# Side-chain changes in a minibinder against a fungal kinase domain

The target is a fungal-type protein kinase domain-containing protein from Agaricomycetes, and the sequence used here may be a single domain of it.

Target sequence: MPYDPTIQTEAQYVDNLGSSATEDKFHATYNGILAHWFPTSRGYIIDHQEPEYIIVRHAGGYRNPLLIVELKRPSKWTAAGQNEVLDDLQTYIEGQFKPTQYNTIYGVGGIGLYWMVCKMEKSGGPQPTLVLDWQNNIASDASYTQFQTIANLVYNII

Starting 66-residue minibinder: VLTPNEQFQLRQSIYQLRKKPKIPDPGSKTGRFLAGLTEDQWWKRVARKRARAAARLAELLAKLAQ

The predicted pose of the binder on its target:
Amino acid sequence: MPYDPTIQTEAQYVDNLGSSATEDKFHATYNGILAHWFPTSRGYIIDHQEPEYIIVRHAGGYRNPLLIVELKRPSKWTAAGQNEVLDDLQTYIEGQFKPTQYNTIYGVGGIGLYWMVCKMEKSGGPQPTLVLDWQNNIASDASYTQFQTIANLVYNII
Amino acid sequence: VLTPNEQFQLRQSIYQLRKKPKIPDPGSKTGRFLAGLTEDQWWKRVARKRARAAARLAELLAKLAQ
Repeated sequence: MPYDPTIQTEAQYVDNLGSSATEDKFHATYNGILAHWFPTSRGYIIDHQEPEYIIVRHAGGYRNPLLIVELKRPSKWTAAGQNEVLDDLQTYIEGQFKPTQYNTIYGVGGIGLYWMVCKMEKSGGPQPTLVLDWQNNIASDASYTQFQTIANLVYNII
Repeated sequence: VLTPNEQFQLRQSIYQLRKKPKIPDPGSKTGRFLAGLTEDQWWKRVARKRARAAARLAELLAKLAQ
């Protein structure tokens, strides 16, 4: 099942804003998508601060960060901007290794509606590992299927 | 010759070595996130990231020579 029509309508609205759109215009779209996969009914909290989003799972009396989302405005869709979002994700993920009980934290990098996924492990190497290379458009049916795979990976973190 | 992940990490390693590090603006997102670090801790962190990037780059270049 693709995303709710309301999410798709919001994504189309921000896509129509063009390359000059600011980062904040994308918050509603990403929040809607994240709430679809990580609802409170499944034990998740979407913490919206610095970084842009921290997805937390409450289990066994522990508050466990397990997914970080960082956004950039569409004008950052360049090689430099792609590397910048990954550098930010690395910084933010490393900052969550002490709070989380889990060995793995995933990162979603977003530049407008383009998105990618990486991960880092406490016991792993010092750089993010590629999980899903850049895709366009996070609200698309194709991206729904790909995010479902990512969400299942996150659900299975123990 | 390099896997997609290795190509990904090669690009990121080059980026880390080429960027001009500076103390983040306190008003920026990164600056607020890192506000708990002293300037010395910030520069030690930069040096560590650059050293790790250089080591990974050397490893990947050695693999390409095979």

The site centers on a target helix carrying Asn83, Leu86, Asp87, Thr91 and Tyr92. On one side lies the stretch from Pro126 to Leu130; on the other, an acidic patch formed by Glu23, Glu50, Glu52 and Glu70. The binder approaches with three helices.

All structures and effects described here come from computational prediction, and none is measured. Each variant is built on and compared with the parent, the best design up to that point.

## Gln9Arg and Lys29Phe

Gln9, in binder helix 1, hydrogen-bonds to the backbone of target Pro128, while Lys29, in helix 2, forms salt bridges with target Glu23, Glu52 and Glu70. Predicted binding with Gln9Arg and Lys29Phe worsens sharply, and both are dropped. Arg9 adds hydrogen bonds to target Gln127 and Thr129, and Phe29 lies against Pro51, Glu52 and Tyr92. A greasy ring probably suits this acidic patch poorly, though either change could be responsible.

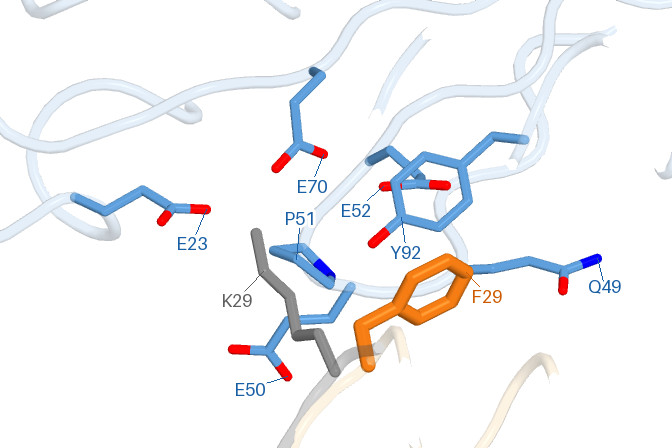
Lys29Phe near target Glu23, Glu52, Glu70 and Tyr92, with the old side chain gray, the new one orange and target residues blue. Dashes in these pictures mark polar contacts in a single prediction; the description keeps to bonds found in a majority of the models.

## Gln12Val and Thr30Tyr

Gln12 in helix 1 only grazes target Asn83, Leu86 and Gln127, and Thr30 in helix 2 is similarly loose beside Asp88 and Tyr92. Were the binder to take on Gln12Val and Thr30Tyr, we would expect essentially no change in binding. Val12 meets target Leu86, and Tyr30 rests on Thr91 and Tyr92, hydrogen-bonding to the former. The lost salt bridge from binder Arg32 to target Glu50 may offset these gains. The parent stays.

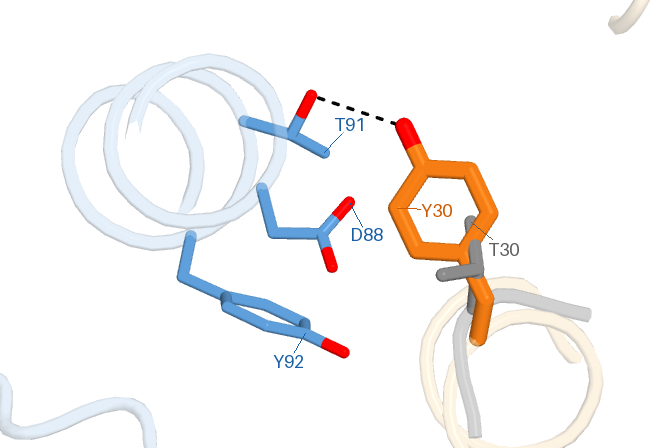
Thr30Tyr with target Asp88, Thr91 and Tyr92.

## Arg11Gly

Arg11, in helix 1, makes only glancing contact with target Asn83. Where Arg11Gly is made, predicted affinity is preserved. Glycine is equally peripheral, suggesting that the arginine side chain contributes little to the interface. The change is not kept.

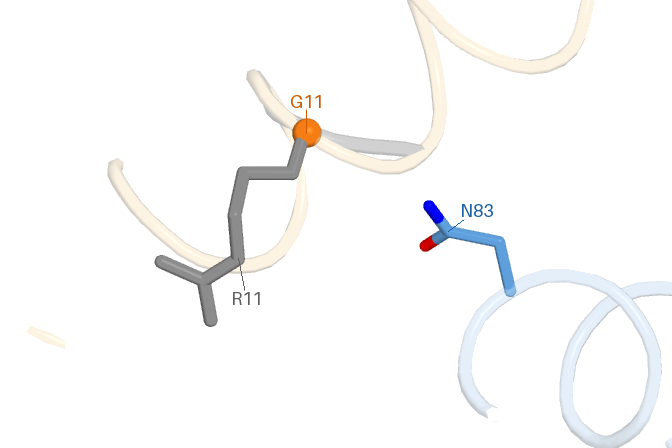
Arg11Gly beside target Asn83.

## Gln12Tyr and Phe33Tyr

The loosely engaged Gln12 changes again, now with Phe33 of helix 2, which sits against target Pro51, Thr91 and Tyr92. Against the parent, the Gln12Tyr and Phe33Tyr variant is predicted to bind tighter, and it becomes the new parent.

Tyr12 spreads across target Leu86, Asp87, Gln127 and Pro128, hydrogen-bonding to Gln90 and the helix backbone. Tyr33 stays against target Thr91 and Tyr92 and adds a hydrogen bond to the Tyr92 backbone. A ring with a polar tip plausibly suits both mixed surfaces, but the credit cannot be divided.

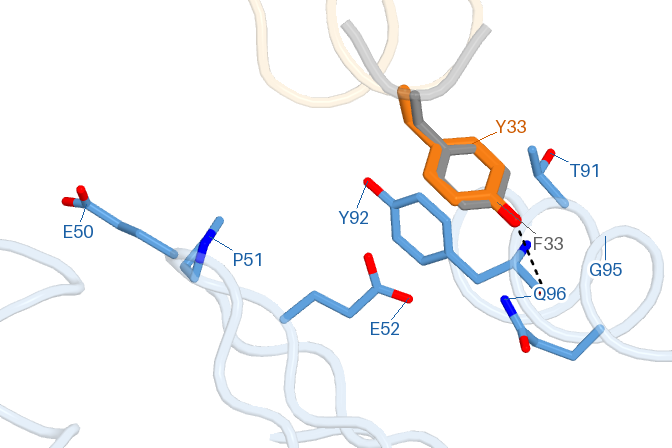
Phe33Tyr among target Pro51, Thr91, Tyr92, Gly95 and Gln96.

## Ala53Ser and Arg56Asn

In helix 3, Ala53 just brushes target Gln127, and Arg56 lies along Pro126 and Gln127. Modelled binding with Ala53Ser and Arg56Asn worsens, so neither is kept. Both new residues hydrogen-bond to target Gln127, but binder Gln9 and Gln16 lose their contacts with it. The new bonds may simply displace existing ones, while the shorter asparagine covers less of the loop.

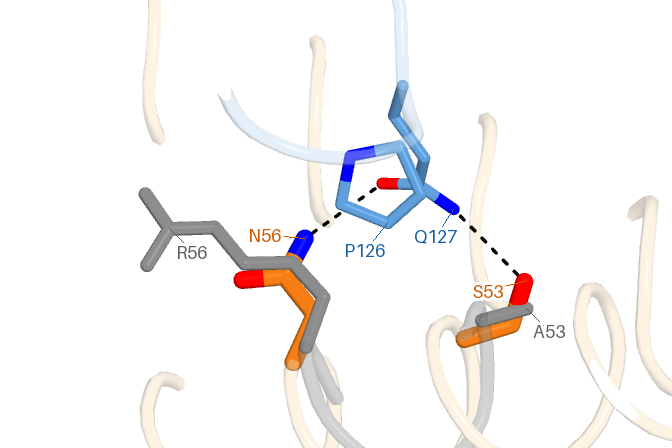
Arg56Asn and Ala53Ser beside target Pro126 and Gln127.

## Pro4Val

Pro4, at the start of helix 1, has only marginal contact with target Leu130. Were the binder to take on Pro4Val, the expected result would be about the same binding. Valine gets no better purchase on Leu130, so this position seems to lie at the rim of the site. Proline remains.

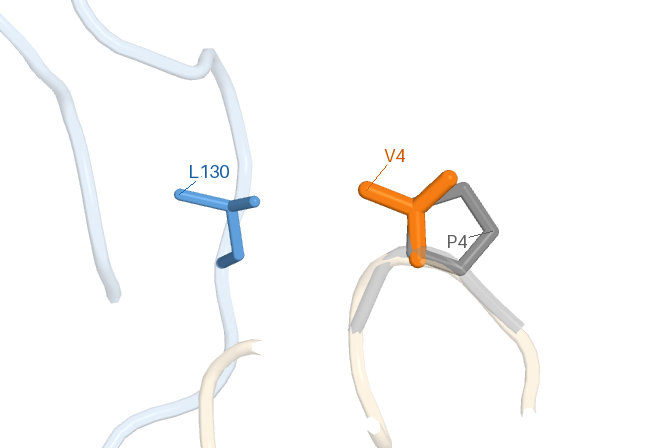
Pro4Val near target Leu130.

## Asn5Asp and Tyr12Arg

Asn5, in helix 1, contacts target Thr129 and Leu130 and hydrogen-bonds to the Leu130 backbone; Tyr12 bridges the target's helix and its Gln127 loop. Where Asn5Asp and Tyr12Arg are made, computed affinity slips, and the parent stands.

Asp5 keeps the backbone bond but loses the packing against Leu130. Arg12 forms a salt bridge with target Asp87, while binder Lys49 loses its own. The arginine may therefore give up the ring's broad contact merely to compete for an already paired carboxylate.

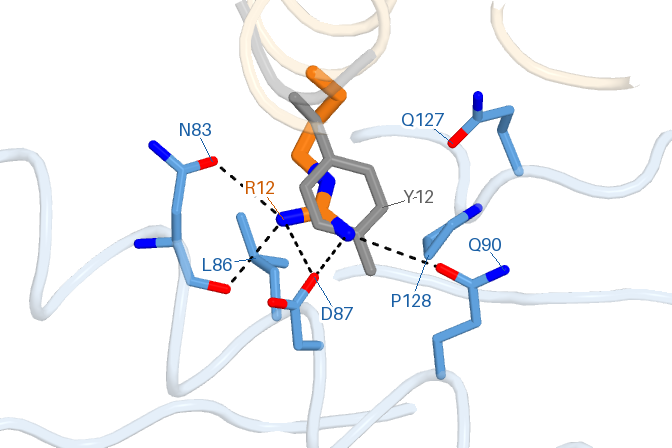
Tyr12Arg with target Asn83, Leu86, Asp87, Gln90 and Gln127.

## Gln9His and Arg11Glu

Gln9 leans on target Gln127 and bonds to the Pro128 backbone, while Arg11 remains at the edge near Asn83. The Gln9His and Arg11Glu variant and its parent are predicted to bind about equally. Histidine reproduces the glutamine's contacts and Glu11 stays peripheral, which probably explains why even a charge reversal passes unnoticed. Neither is carried forward.

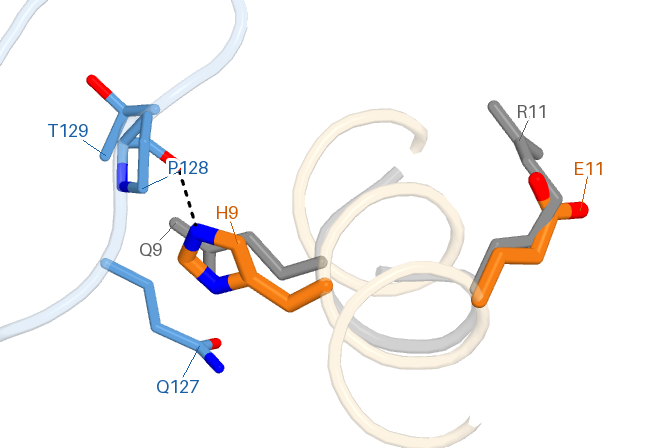
Gln9His and Arg11Glu, shown with target Gln127, Pro128 and Thr129.

## Ala53Lys

Ala53 offers only a methyl group, just within reach of target Gln127. Predicted binding with Ala53Lys worsens greatly, and alanine stays. The lysine presses against Gln127, while contacts disappear along helix 1: binder Asn5 with target Leu130, Phe8 with Met116, and Tyr15 with Asp87. There may be too little room here for a long side chain without disturbing how that helix sits.

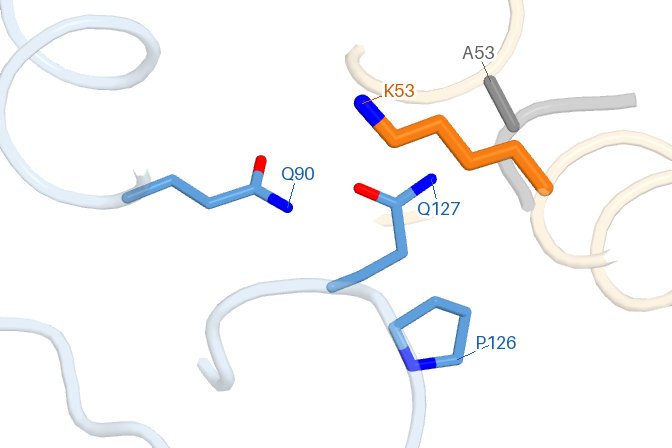
Ala53Lys near target Gln90, Pro126 and Gln127.

## Tyr12Arg and Arg56Gln

Tyr12 covers target Leu86, Asp87, Gln127 and Pro128, and Arg56 flanks Pro126 and Gln127. Were the binder to take on Tyr12Arg and Arg56Gln, the predicted result would be a loss of binding. Arg12 makes hydrogen bonds and pairs with target Asp87, but binder Lys49 again loses that partner, and Gln56 retains only Pro126. Extra polar contacts apparently do not make up for what is surrendered, and both changes are discarded.

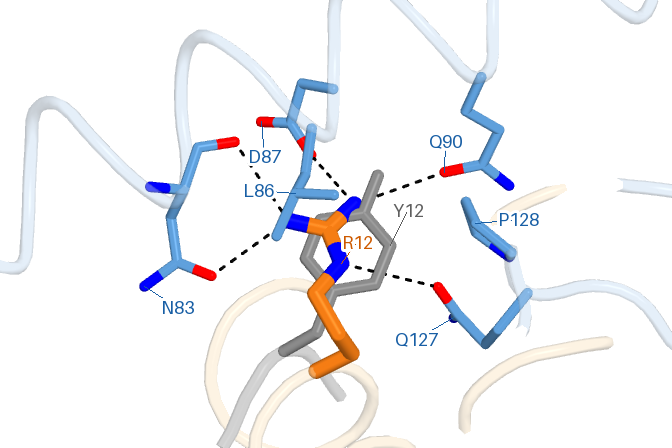
Tyr12Arg among target Asn83, Leu86, Asp87, Gln90 and Gln127.

## Lys29Gly

In this parent, Lys29 pairs with target Glu23 and Glu70 and bonds to the Leu71 backbone, but also sits near the like charge of Lys72. Where Lys29Gly is made, modelled affinity is essentially preserved. Glycine gives up all of this, only skimming target Pro51 and Tyr92. The salt bridges seem worth little overall, perhaps because water and the nearby positive charge offset them. The parent is unchanged.

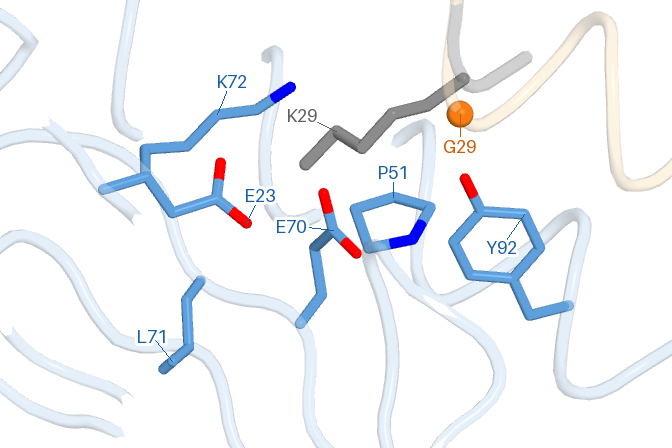
Lys29Gly near target Glu23, Glu70, Leu71 and Lys72.

## Phe8Met

Phe8, in helix 1, occupies a hydrophobic patch made of target Leu86, Met116, Pro128 and Leu130. The Phe8Met variant is predicted to bind tighter than the parent and takes its place. Met8 contacts target Leu86, Thr129 and Leu130, giving up Met116 and Pro128. The contacts alone do not explain the gain; a flexible nonpolar chain may settle here more easily than a rigid ring.

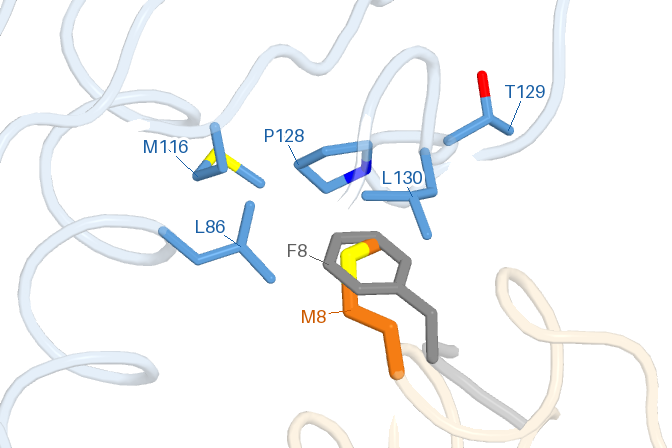
Phe8Met with target Leu86, Met116, Pro128, Thr129 and Leu130.

## Tyr12Phe and Ser13Ala

Tyr12 now hydrogen-bonds to target Asp87 and Gln90, and its neighbor Ser13 to Gln127. Predicted binding with Tyr12Phe and Ser13Ala holds. Phe12 still covers target Leu86, Asp87 and Gln127, Ala13 makes no lasting contact, and binder Gln16 picks up bonds to target Gln90 and Gln127. Both hydroxyls thus look dispensable, with the ring probably doing the main work at position 12. The parent is retained.

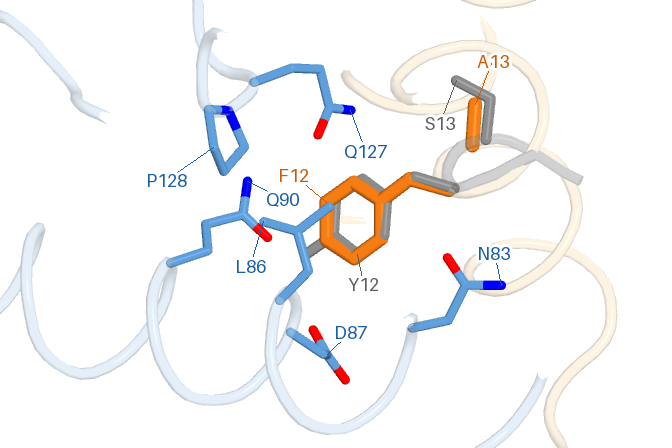
Tyr12Phe and Ser13Ala with target Leu86, Asp87, Gln90 and Gln127.

## Tyr12Arg and Lys29Gln

Tyr12 spans target Asn83, Leu86, Asp87 and Gln127, while Lys29 pairs with Glu23 and Glu70. Were the binder to take on Tyr12Arg and Lys29Gln, we would expect a large loss of binding. Arg12 pairs with target Asp87, but binder Tyr15 loses its packing against target Glu84 and Asp87. Gln29 hydrogen-bonds to target Glu70 and Lys72.

Every variant with Arg12 has been predicted weaker, which casts suspicion on it, although it never appears alone. Neither change is kept.

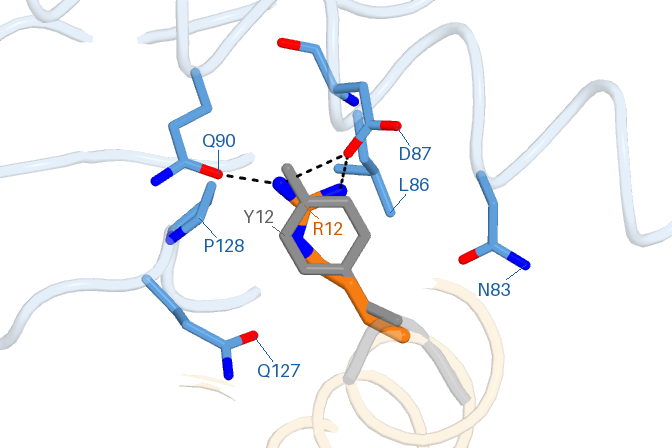
Tyr12Arg beside target Leu86, Asp87 and Gln90.

## Asn5Tyr and Leu34Phe

Asn5 holds the backbone of target Leu130, and Leu34, in helix 2, touches Thr91. Where Asn5Tyr and Leu34Phe are made, predicted affinity slips, and both are set aside. Tyr5 still lies against target Thr129 and Leu130 but loses the backbone hydrogen bond. Phe34 extends to target Tyr92 and Gly95, while binder Tyr33 loses contact with target Thr91. Either the missing bond or crowding between neighboring rings could be the cause.

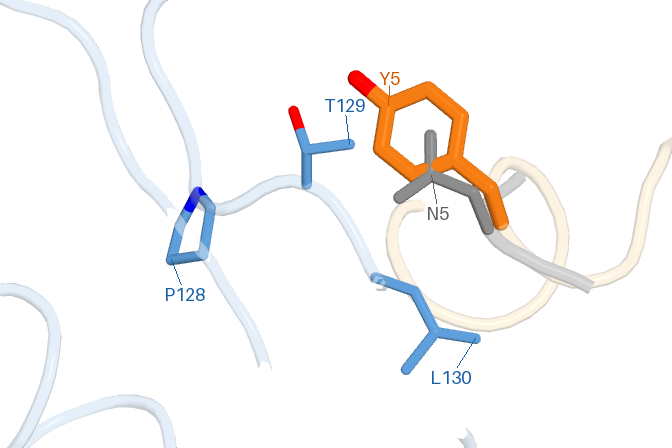
Asn5Tyr with target Pro128, Thr129 and Leu130.

## Thr30Ile and Leu37Ile

Thr30 scarcely reaches target Asp88 and Tyr92, and Leu37, in a binder loop, has no consistent contact with the target. The Thr30Ile and Leu37Ile variant is predicted to bind tighter and becomes the parent. Ile30 fits against target Asp88, Thr91 and Tyr92, while Ile37 remains out of contact. Added nonpolar packing at position 30 is the likelier explanation, though the earlier Tyr30 variant shows no gain from added contact, and an indirect effect of Ile37 is possible.

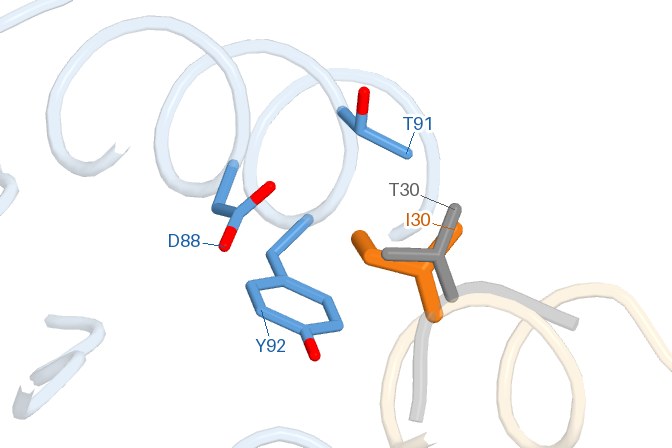
Thr30Ile with target Asp88, Thr91 and Tyr92.

## Gln9Arg and Tyr33Phe

Gln9 bonds to the backbone of target Pro128. Tyr33 contacts target Glu50, Pro51, Thr91, Tyr92 and Gly95, and hydrogen-bonds to Gln96 and the Tyr92 backbone. Computed binding with Gln9Arg and Tyr33Phe worsens, leaving the parent in place.

Phe33 keeps most of the packing but loses the hydrogen bonds. Arg9 again adds bonds to target Gln127 and Thr129, while binder Met8 loses contact with Thr129 and Tyr12 with Gln127. The missing hydroxyl and an intrusive arginine are both plausible causes.

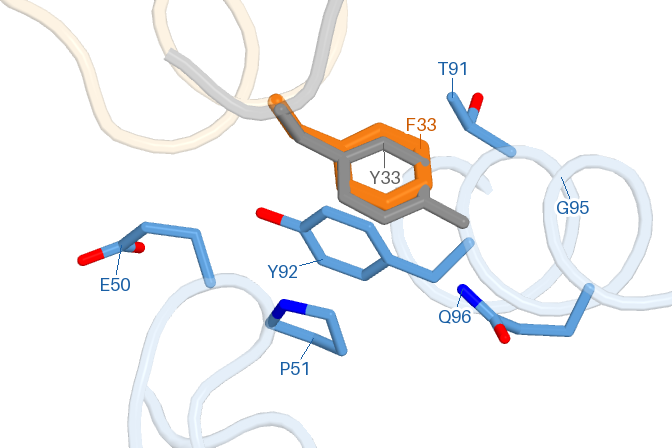
Tyr33Phe among target Pro51, Thr91, Tyr92, Gly95 and Gln96.

## Gln16Ile and Tyr33Val

Gln16, in helix 1, hydrogen-bonds to target Asp87, and Tyr33 reaches from target Pro51 across to Gln96. Were the binder to take on Gln16Ile and Tyr33Val, the modelled result would be weaker binding. Ile16 touches Asp87 but cannot hydrogen-bond to it, and Val33 reaches only target Glu50 and Tyr92. Losing polar partners and ring coverage together probably accounts for the drop, and the variant is dropped.

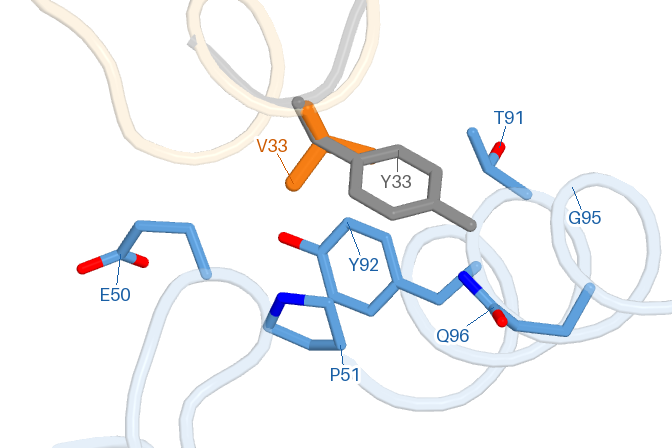
Tyr33Val with target Glu50, Pro51, Thr91, Tyr92 and Gln96.

## Lys29Ala and Ile30Met

Lys29 pairs with target Glu23, Glu52 and Glu70, while Ile30 rests against Asp88, Thr91 and Tyr92. Where Lys29Ala and Ile30Met are made, predicted affinity is preserved. Met30 takes over the isoleucine's contacts, and Ala29 sheds the salt bridges, echoing the earlier glycine. Position 29 seems to tolerate small residues, and position 30 either nonpolar chain. The parent stays.

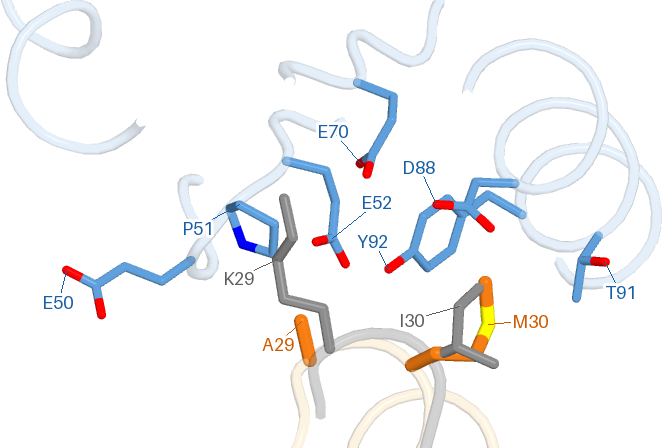
Lys29Ala and Ile30Met with target Glu52, Glu70, Asp88, Thr91 and Tyr92.

## The resulting design

The best design carries Phe8Met, Gln12Tyr, Thr30Ile, Phe33Tyr and Leu37Ile. It is predicted to bind far better than the starting design, with a confidently modelled interface.

Final sequence: VLTPNEQMQLRYSIYQLRKKPKIPDPGSKIGRYLAGITEDQWWKRVARKRARAAARLAELLAKLAQ

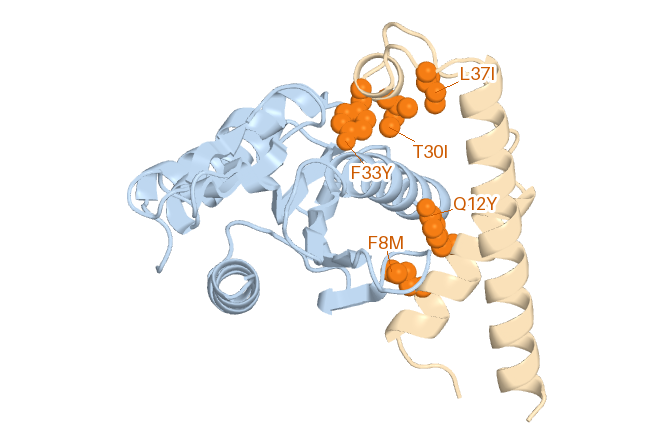
The whole final complex, with the target pale blue, the binder pale orange and side chains that differ from the start as orange spheres.

## What this target wants from a binder

Along binder helix 1, the predictions favor methionine at position 8, against target Leu86 and Leu130, and an aromatic ring at 12, between Leu86, Asp87 and Gln127. Asn5 and a glutamine or histidine at 9 supply hydrogen bonds to the target backbone. Target Asp87 is served by binder Tyr15, Gln16, Lys19 and Lys49, of which only Gln16 is varied here.

On helix 2, they favor isoleucine or methionine at 30 and tyrosine at 33, covering target Thr91 and Tyr92, with the tyrosine hydroxyl reaching polar partners. On helix 3, they favor keeping Ala53 small and Arg56 alongside target Gln127. Binder positions 4, 11 and 13 look tolerant, and the Lys29 salt bridges appear optional.

The clearest thing to avoid is lysine at 53. Arginine at 9 or 12, phenylalanine or glutamine at 29, and replacements for Asn5, Tyr33 or Arg56 also accompany weaker predicted binding, though always alongside another change. Overall, the predictions favor well-fitted nonpolar and aromatic surfaces over extra charge pairs, even on this acidic site.